The target is the toxin component of a toxin-antitoxin system from Actinomycetota.

Target sequence: MNVLGEVLVEPNALKHGLSPEEVRYAWDTPIACRQRNGQDDPPIWIAVGVLPDGRLAELVAFEDRQGRWRVFHAMTPPTKKFQRELRLNRR

Starting nanobody, numbered sequentially along the chain: QVQLVETGGGLVQAGGSLRLSCAASGNIFSINLMGWFRQAPGKQRELVAAINSNGITLYADSVKGRFTISRDNTKGSVYLQMNSLKPEDTAVYYCAAYTLESLPRGGGYWGRGTQVTVSS

This is the structural model for those sequences.
């Protein structure tokens, strides 16, 4: 999961106030990740990772044809909808 | 549900070494990631090193090659071996742990911190 390939931060991932450096750090420190259910091509991956200051962020990415991870959504804190998709709110 | 206590801080001359230890108690088997953060006066808290339950590590660029994180999952302990210390490593070092339970708040469990001071 924490693949050593190049990580690219898409402009849309920055719209919620995280910097490219913060997004890359969180992608590199995942506490949970999962391939999104469905038939996306390329497959979509969702994750929760740790920001440099210790907050948690939700992240969405795909691997492009060159083997690079492209993060196109990132925000803090993770939403409840995102946590359910990642199955983090079970009792 | 997880309590963390740091030890091993102190005063050391530049070029020296220290080993930080973090003891976890409570629901230690639910911990997915542990790490060390540091905060110097007037600066933002920053990640120093992290290690997940599979042993995969991440280091801040400023400490790569000098610091080593390790983890004992059976004891819920994490360690930071700090070699070749520099005055710029001076900070309060905090142990942190993250579980699935901590996700709704966007944060983790934190220790009270231990001071590391590196004199020139």
């Amino acid at each position: 999961m924490n693949v050593l390939g190049e990580v690219l931060v898409e402009p849309n991932a920055l719209k919620h106030g995280l910097s490219p450096e913060e997004v890359r750090y969180a992608w590199d420190t995942p506490i949970a990740c999962r391939q999104r259910n469905g038939q996306d091509d390329p497959p979509i991956w969702i994750a929760v990772g740790v920001l440099p200051d210790g907050r948690l962020a939700e992240l969405v990415a795909f691997e492009d044809r060159q083997g690079r991870w492209r993060v196109f959504h990132a925000m803090t804190p993770p939403t409840k909808k995102f946590q359910r998709e990642l199955r983090l709110n079970r009792r | 549900q997880v309590q963390l206590v740091e030890t091993g801080g102190g005063l050391v001359q530049a070029g020296g070494s220290l080993r930080l230890s973090c003891a976890a108690s409570g629901n230690i088997f639910s911990i997915n990631l542990m790490g060390w953060f540091r905060q110097a006066p007037g600066k933002q808290r920053e990640l120093v090193a992290a290690i997940n339950s599979n042993g995969i590590t991440l280091y801040a660029d400023s400490v790569k090659g000098r610091f080593t994180i390790s983890r004992d999952n059976t004891k819920g302990s994490v360690y930071l071996q700090m070699n070749s210390l520099k005055p710029e490593d001076t900070a309060v070092y905090y142990c942190a742990a993250y579980t699935l339970e901590s996700l709704p708040r966007g944060g983790g469990y934190w220790g009270r911190g231990t001071q590391v001071t590196v004199s020139s």

All structures and binding outcomes here are computed predictions, with no affinity measurements behind them.

What happens when the nanobody takes on L58A+G106S, in CDR2 and CDR3 respectively? The mutant is predicted to destabilize the complex relative to the starting design, which remains the baseline. One mutation cuts a leucine back to a methyl group and the other gives a flexible glycine a side chain. Neither design can be placed reliably on the target, and the two effects cannot be separated.

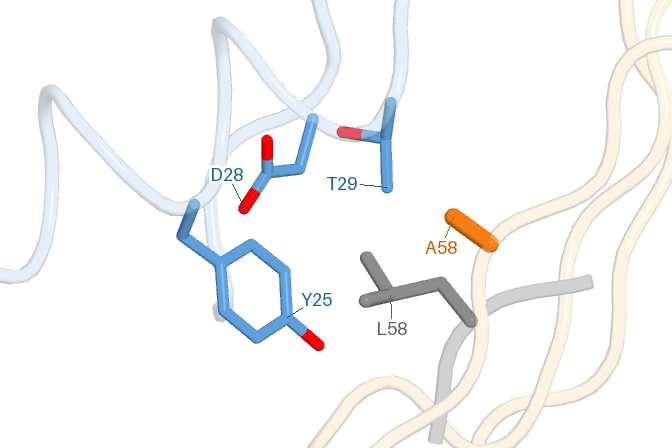
L58A beside target Tyr25, Asp28 and Thr29, with the old side chain in gray, the new one in orange and target residues in blue. Only one of the repeated predictions is pictured each time, with dashes for its possible hydrogen bonds; a bond that most other predictions lack is treated as absent in the text.

How does L100Y, which puts an aromatic ring into CDR3, compare with the baseline? It is predicted to destabilize the complex. Tyrosine is larger and more polar than leucine, but with the binding position uncertain before and after, no contact explains the result.

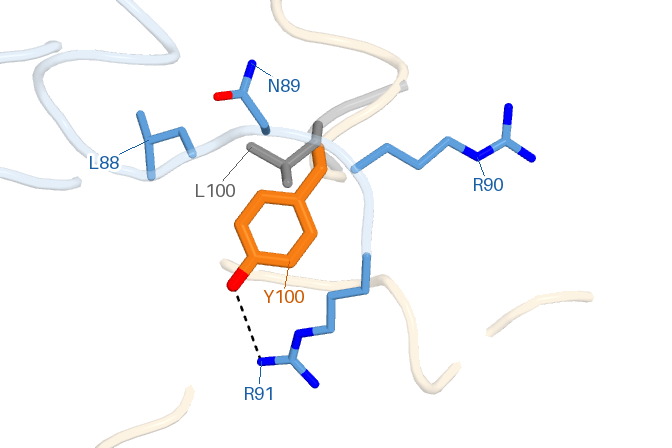
L100Y with target Leu88, Asn89, Arg90 and Arg91, the old binder overlaid on the new pose.

What does A50D do in CDR2? The prediction is a destabilized complex. A small nonpolar side chain becomes a carboxylate, which generally needs water or a polar partner. Whether it finds either is unclear, since neither design docks convincingly.

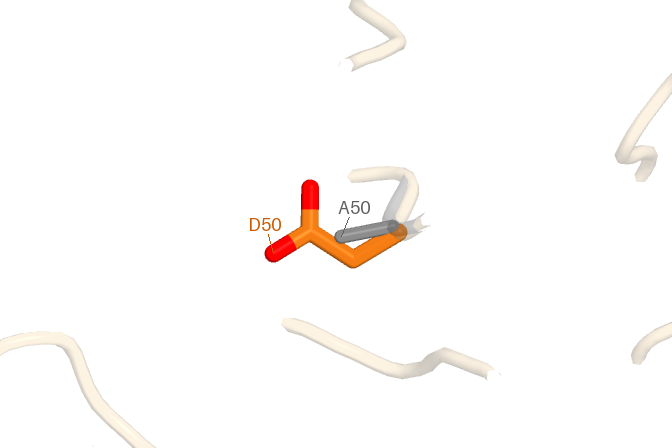
A50D, with the old binder overlaid on the new pose and no target residue near enough to show.

And a positive charge in CDR1, through L33R? This mutation is predicted to destabilize the complex as well. Arginine replaces a compact hydrophobic group with a long, charged one. Lost nonpolar packing is a possible cause, though there is no dependable binding geometry in which to check it.

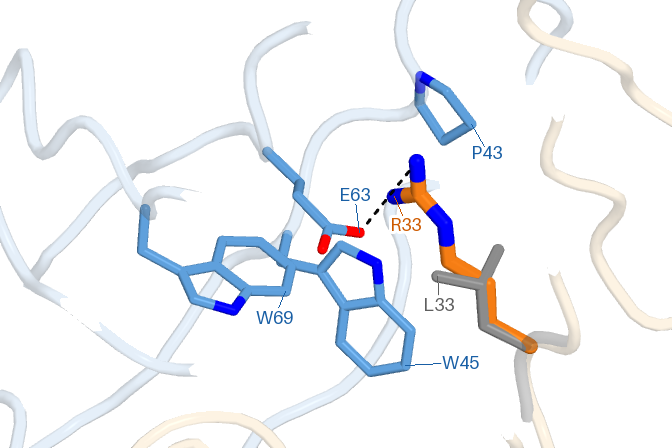
L33R with target Pro43, Trp45, Glu63 and Trp69, the old binder superimposed on the new pose.

What is the effect of G108L in CDR3? Destabilization of the complex is predicted. Leucine adds hydrophobic surface but rules out some backbone shapes open to glycine. That may matter to the loop, although the models leave its contacts unresolved.

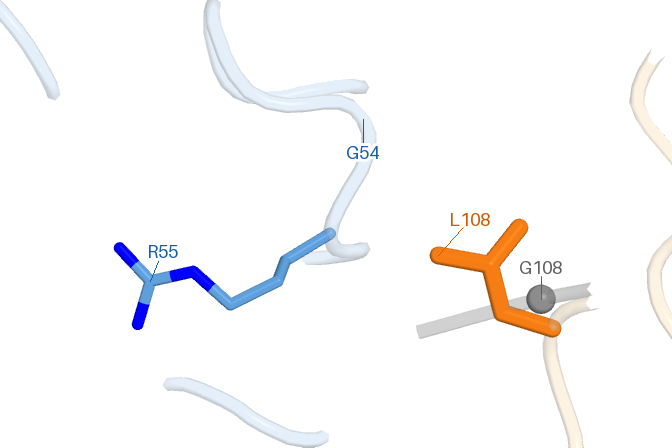
G108L with target Gly54 and Arg55, the old binder overlaid on the new pose.

How does CDR3 respond to two small polar side chains, Y98N+L103D? Together they are predicted to destabilize the complex. The loop gives up an aromatic ring and an aliphatic group, and gains a negative charge. The mutant has no well-defined position on the target, and neither mutation can be singled out.

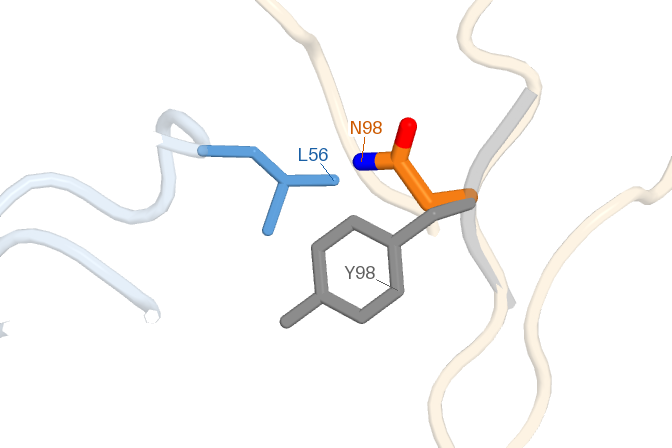
Y98N with target Leu56, the old binder superimposed on the new pose.

What about L100R, a basic residue in CDR3? It is predicted to leave the complex less stable than the baseline. Docking remains uncertain with either side chain. Since tyrosine also fares worse here, the added charge need not be the whole explanation.

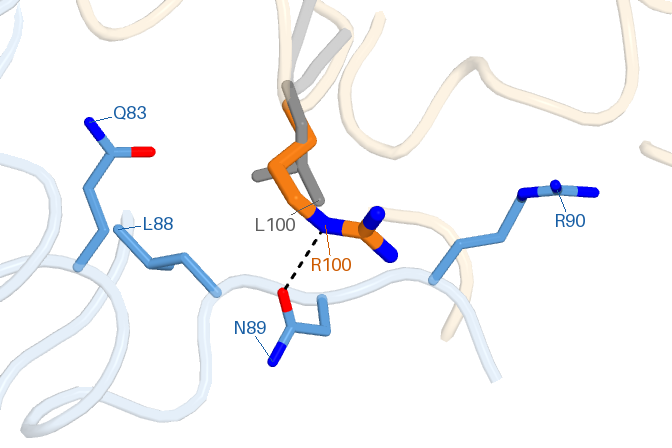
L100R with target Gln83, Leu88, Asn89 and Arg90, the old binder overlaid on the new pose.

How does Y98I fare, keeping this CDR3 position hydrophobic while removing the ring? The mutant is predicted to destabilize the complex. Isoleucine has neither the flat face nor the hydroxyl of tyrosine. No trustworthy contacts are available, but the result suggests that hydrophobicity alone does not replace the nanobody's Tyr98.

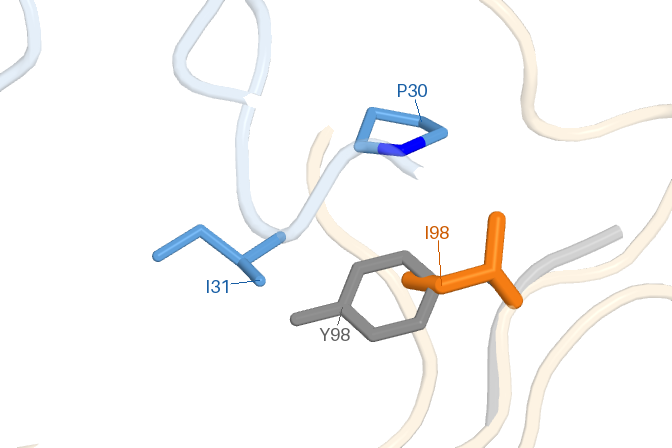
Y98I with target Pro30 and Ile31, the old binder laid over the new pose.

What follows from adding aromatic bulk to CDR3 with Y98W+G107Y? A less stable complex is predicted. One ring system grows, and another appears where there was no side chain. The nanobody still does not settle on a site, and this pair alone cannot show what each mutation contributes.

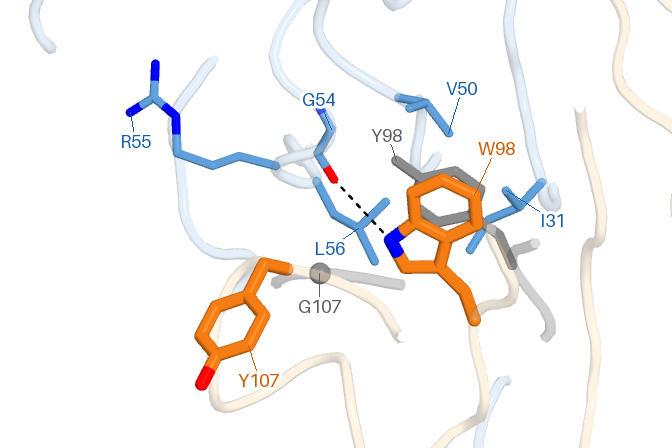
Y98W+G107Y with target Ile31, Val50, Gly54, Arg55 and Leu56.

What does Y98W do by itself? It too is predicted to destabilize the complex, so tryptophan is unfavorable even without G107Y. It keeps an aromatic face and a hydrogen bond donor, but changes their size and placement. The uncertain structures cannot say which difference matters.

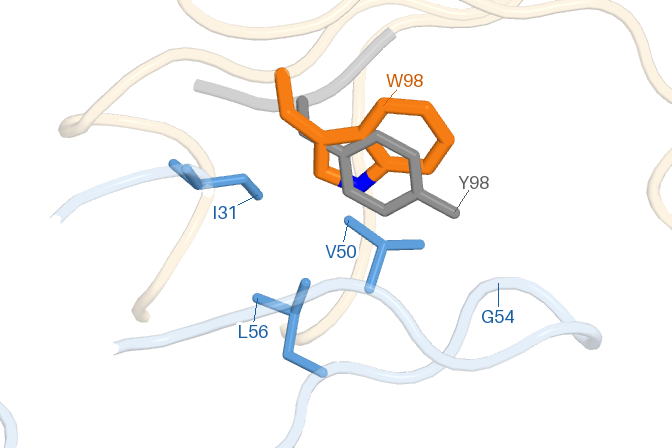
Y98W with target Ile31, Val50, Gly54 and Leu56.

And a smaller ring at the same place, Y98H? The models predict that it destabilizes the complex, again without a reliable view of the interface. With isoleucine, tryptophan and histidine all behind the baseline, a reasonable inference is that position 98 favors tyrosine's particular combination of shape and hydroxyl.

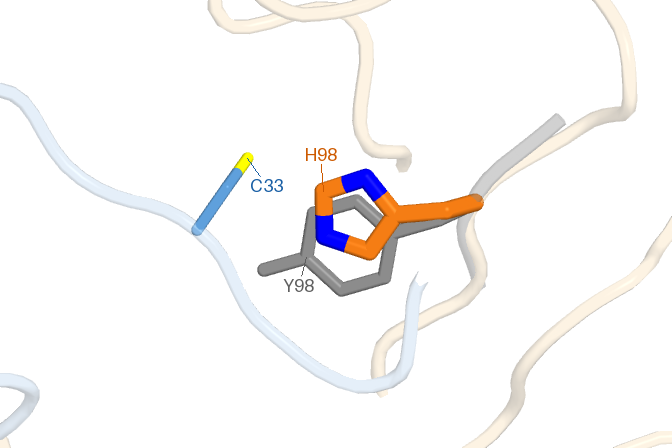
Y98H with target Cys33, the old binder overlaid on the new pose.

How does a wholly nonpolar ring do in CDR3, with L100F? It is predicted to destabilize the complex. Contacts offer no explanation, as the binding mode is unresolved. Phenylalanine, tyrosine and arginine are all larger than leucine, so size is a more consistent guess than polarity.

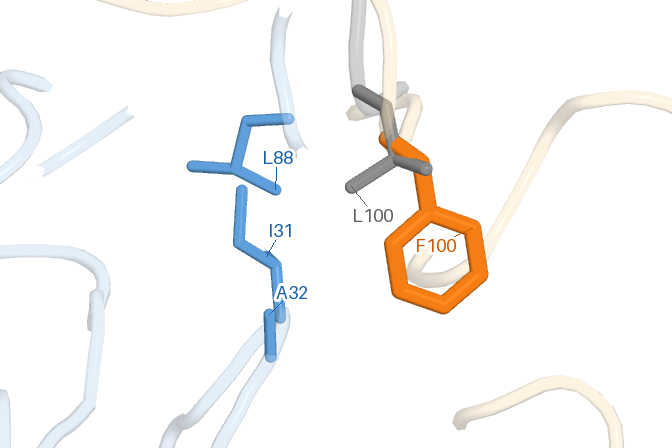
L100F with target Ile31, Ala32 and Leu88.

What comes of S102R, also in CDR3? The complex is predicted to be destabilized. A short hydroxyl side chain gives way to a long cationic one, but neither has an identifiable partner on the target in these uncertain models.

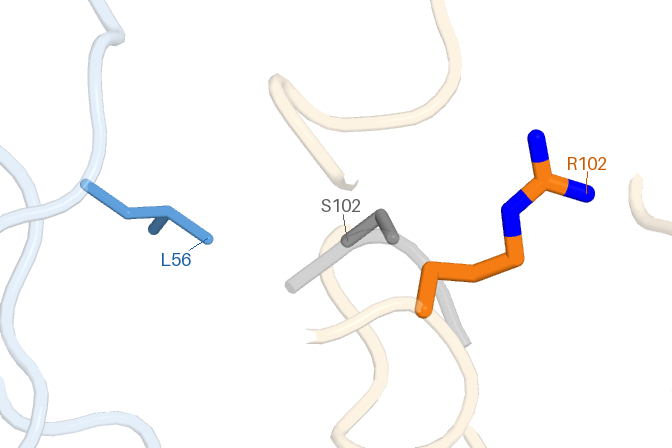
S102R beside target Leu56.

What if a CDR3 side chain is removed altogether, as in L103G? This is predicted to destabilize the complex, and the starting design is still the baseline. Glycine offers no side chain for packing and loosens the loop. Either could be responsible, and the poorly defined docking does not distinguish them.

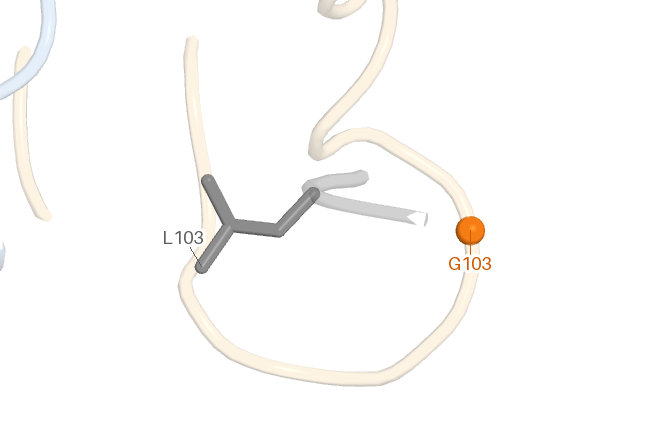
L103G, with the old binder superimposed on the new pose and no target residue within drawing range.

How does I56R, which trades a hydrophobic CDR2 residue for a charged one, turn out? It is predicted to stabilize the complex and becomes the baseline. The nanobody now has a discernible position, with its Arg56 just brushing Asn2, Val3 and Leu4 near the start of the target chain. Arginine may suit a partly exposed spot better than isoleucine does, but such light contact does not really explain the gain.

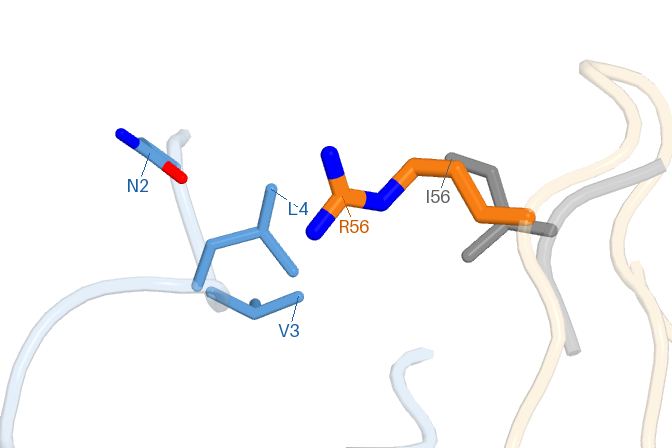
I56R with target Asn2, Val3 and Leu4.

What does R105Y+G107T do to CDR3 on this background? The pair is predicted to stabilize the complex, and both mutations join I56R in the baseline. Position 105 has no persistent contact with the target as either arginine or tyrosine. At position 107, glycine grazes target Leu56, while threonine grazes both Leu56 and Gly54.

The larger differences lie elsewhere: the nanobody's Leu33 and Leu103 now rest against target Ile31, and its framework Leu47 meets target Pro52. The mutations may favor a loop shape that seats these hydrophobic groups better, though neither can be credited individually.

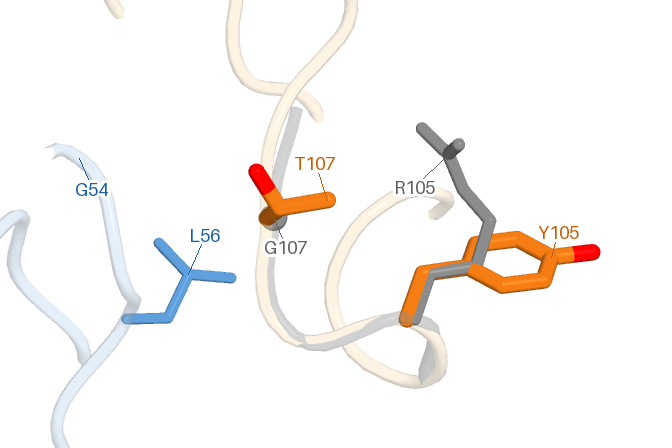
G107T+R105Y with target Gly54 and Leu56.

What does L100R do when made in this new baseline? It is predicted to destabilize the complex greatly and is not kept. The nanobody's Leu100 makes only glancing contact with target Ala32 and Arg90, yet with arginine the binding position becomes uncertain. Repulsion from Arg90 could contribute, but the earlier results with neutral rings suggest a more general preference for leucine's size and shape.

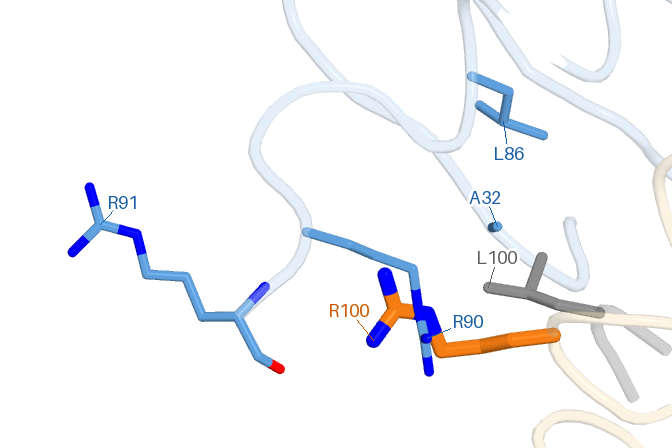
L100R with target Ala32, Leu86, Arg90 and Arg91, the mutant overlaid on the earlier design's pose.

How about the neighboring CDR3 position, with T99F? A large destabilization of the complex is predicted, so the baseline stands. The nanobody's Thr99 only skims target Ile31, and the phenylalanine mutant loses its defined placement. The ring may crowd the interface or reshape the loop, since losing so light a contact hardly accounts for the change.

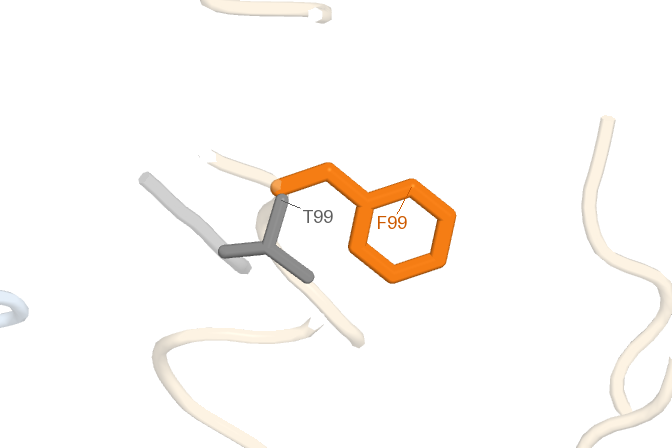
T99F, with no target residue close enough to appear.

What happens with L103I, which swaps a CDR3 leucine for its isomer? It is predicted to stabilize the complex greatly and is carried forward. The nanobody's Leu103 lies against Ile31, Val48 and Leu56 on the target's strands. Isoleucine keeps all three and adds loop residues Pro78 and Leu88, along with Gln83 in a helix. Because size and hydrophobicity hardly change, the likely explanation is shape: branching nearer the backbone appears to fit this mostly nonpolar pocket more fully.

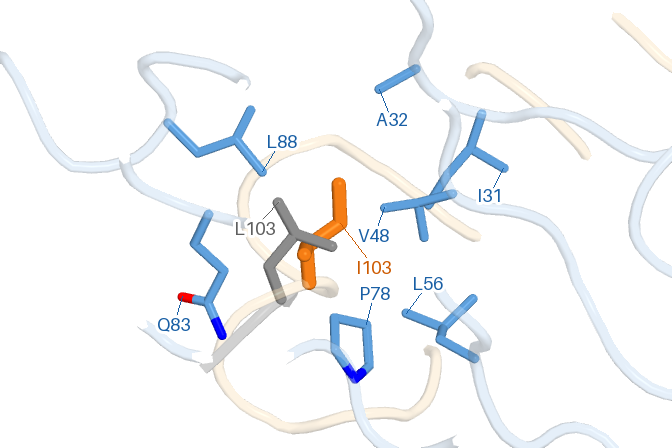
L103I with target Ile31, Ala32, Val48, Leu56, Pro78, Gln83 and Leu88.

The best design overall is therefore I56R+L103I+R105Y+G107T. It is predicted to form a far more stable complex than the starting nanobody, with a confidently modelled interface.

Final sequence: QVQLVETGGGLVQAGGSLRLSCAASGNIFSINLMGWFRQAPGKQRELVAAINSNGRTLYADSVKGRFTISRDNTKGSVYLQMNSLKPEDTAVYYCAAYTLESIPYGTGYWGRGTQVTVSS

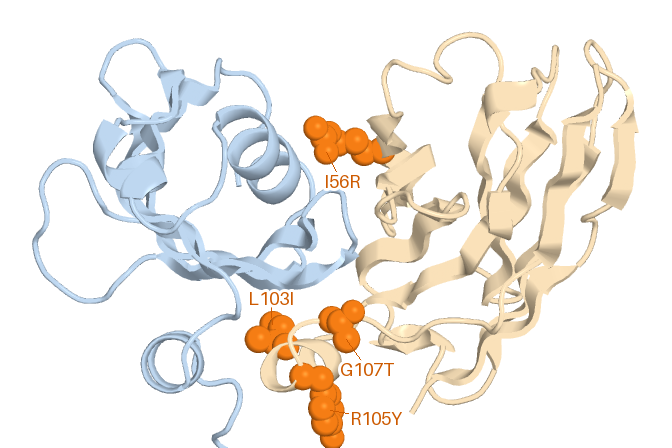
The whole final complex, with the target in pale blue, the nanobody in pale orange and the side chains that differ from the start as orange spheres.

For this target, the predictions favor a binder that covers the hydrophobic strand surface formed by Ile31, Val48, Val50 and Leu56. CDR3 carries much of that job. Its Ile103 supplies a branched aliphatic group that reaches from the strands to target Pro78, Gln83 and Leu88, and its Leu100 also lies against Leu88. The nanobody's Tyr98 covers target Ile31, Val50 and Leu56 while hydrogen bonding to the backbone of Gly54, a double role that may explain why its replacements fare worse. From CDR1, Leu33 adds nonpolar contact with target Ile31 and Val50.

The modelled hydrogen bonds around this core go to the target's backbone. The nanobody's Asn32 bonds to target Ile31 and its Arg45 to Asp53, while its Leu47 and Gly106 make backbone-to-backbone bonds with Pro52 and Leu56 respectively. Large nonpolar side chains complete the interface: framework Phe37, Leu47 and Trp110 gather around target Pro52, Asp53 and Gly54, and CDR2's Leu58 rests against target Tyr25, Asp28 and Thr29.

The predictions also favor arginine at nanobody position 56 and the pairing of Tyr105 with Thr107, although none is among the main final contacts. They disfavor arginine at positions 33 and 102, aspartate at 50, leucine at 108, glycine at 103, and the tested replacements for Tyr98, all judged while the binding position was uncertain. The largest predicted penalties come from phenylalanine at 99 and arginine at 100. Overall, they favor closely fitted hydrophobic side chains over added bulk or charge at the center of this interface.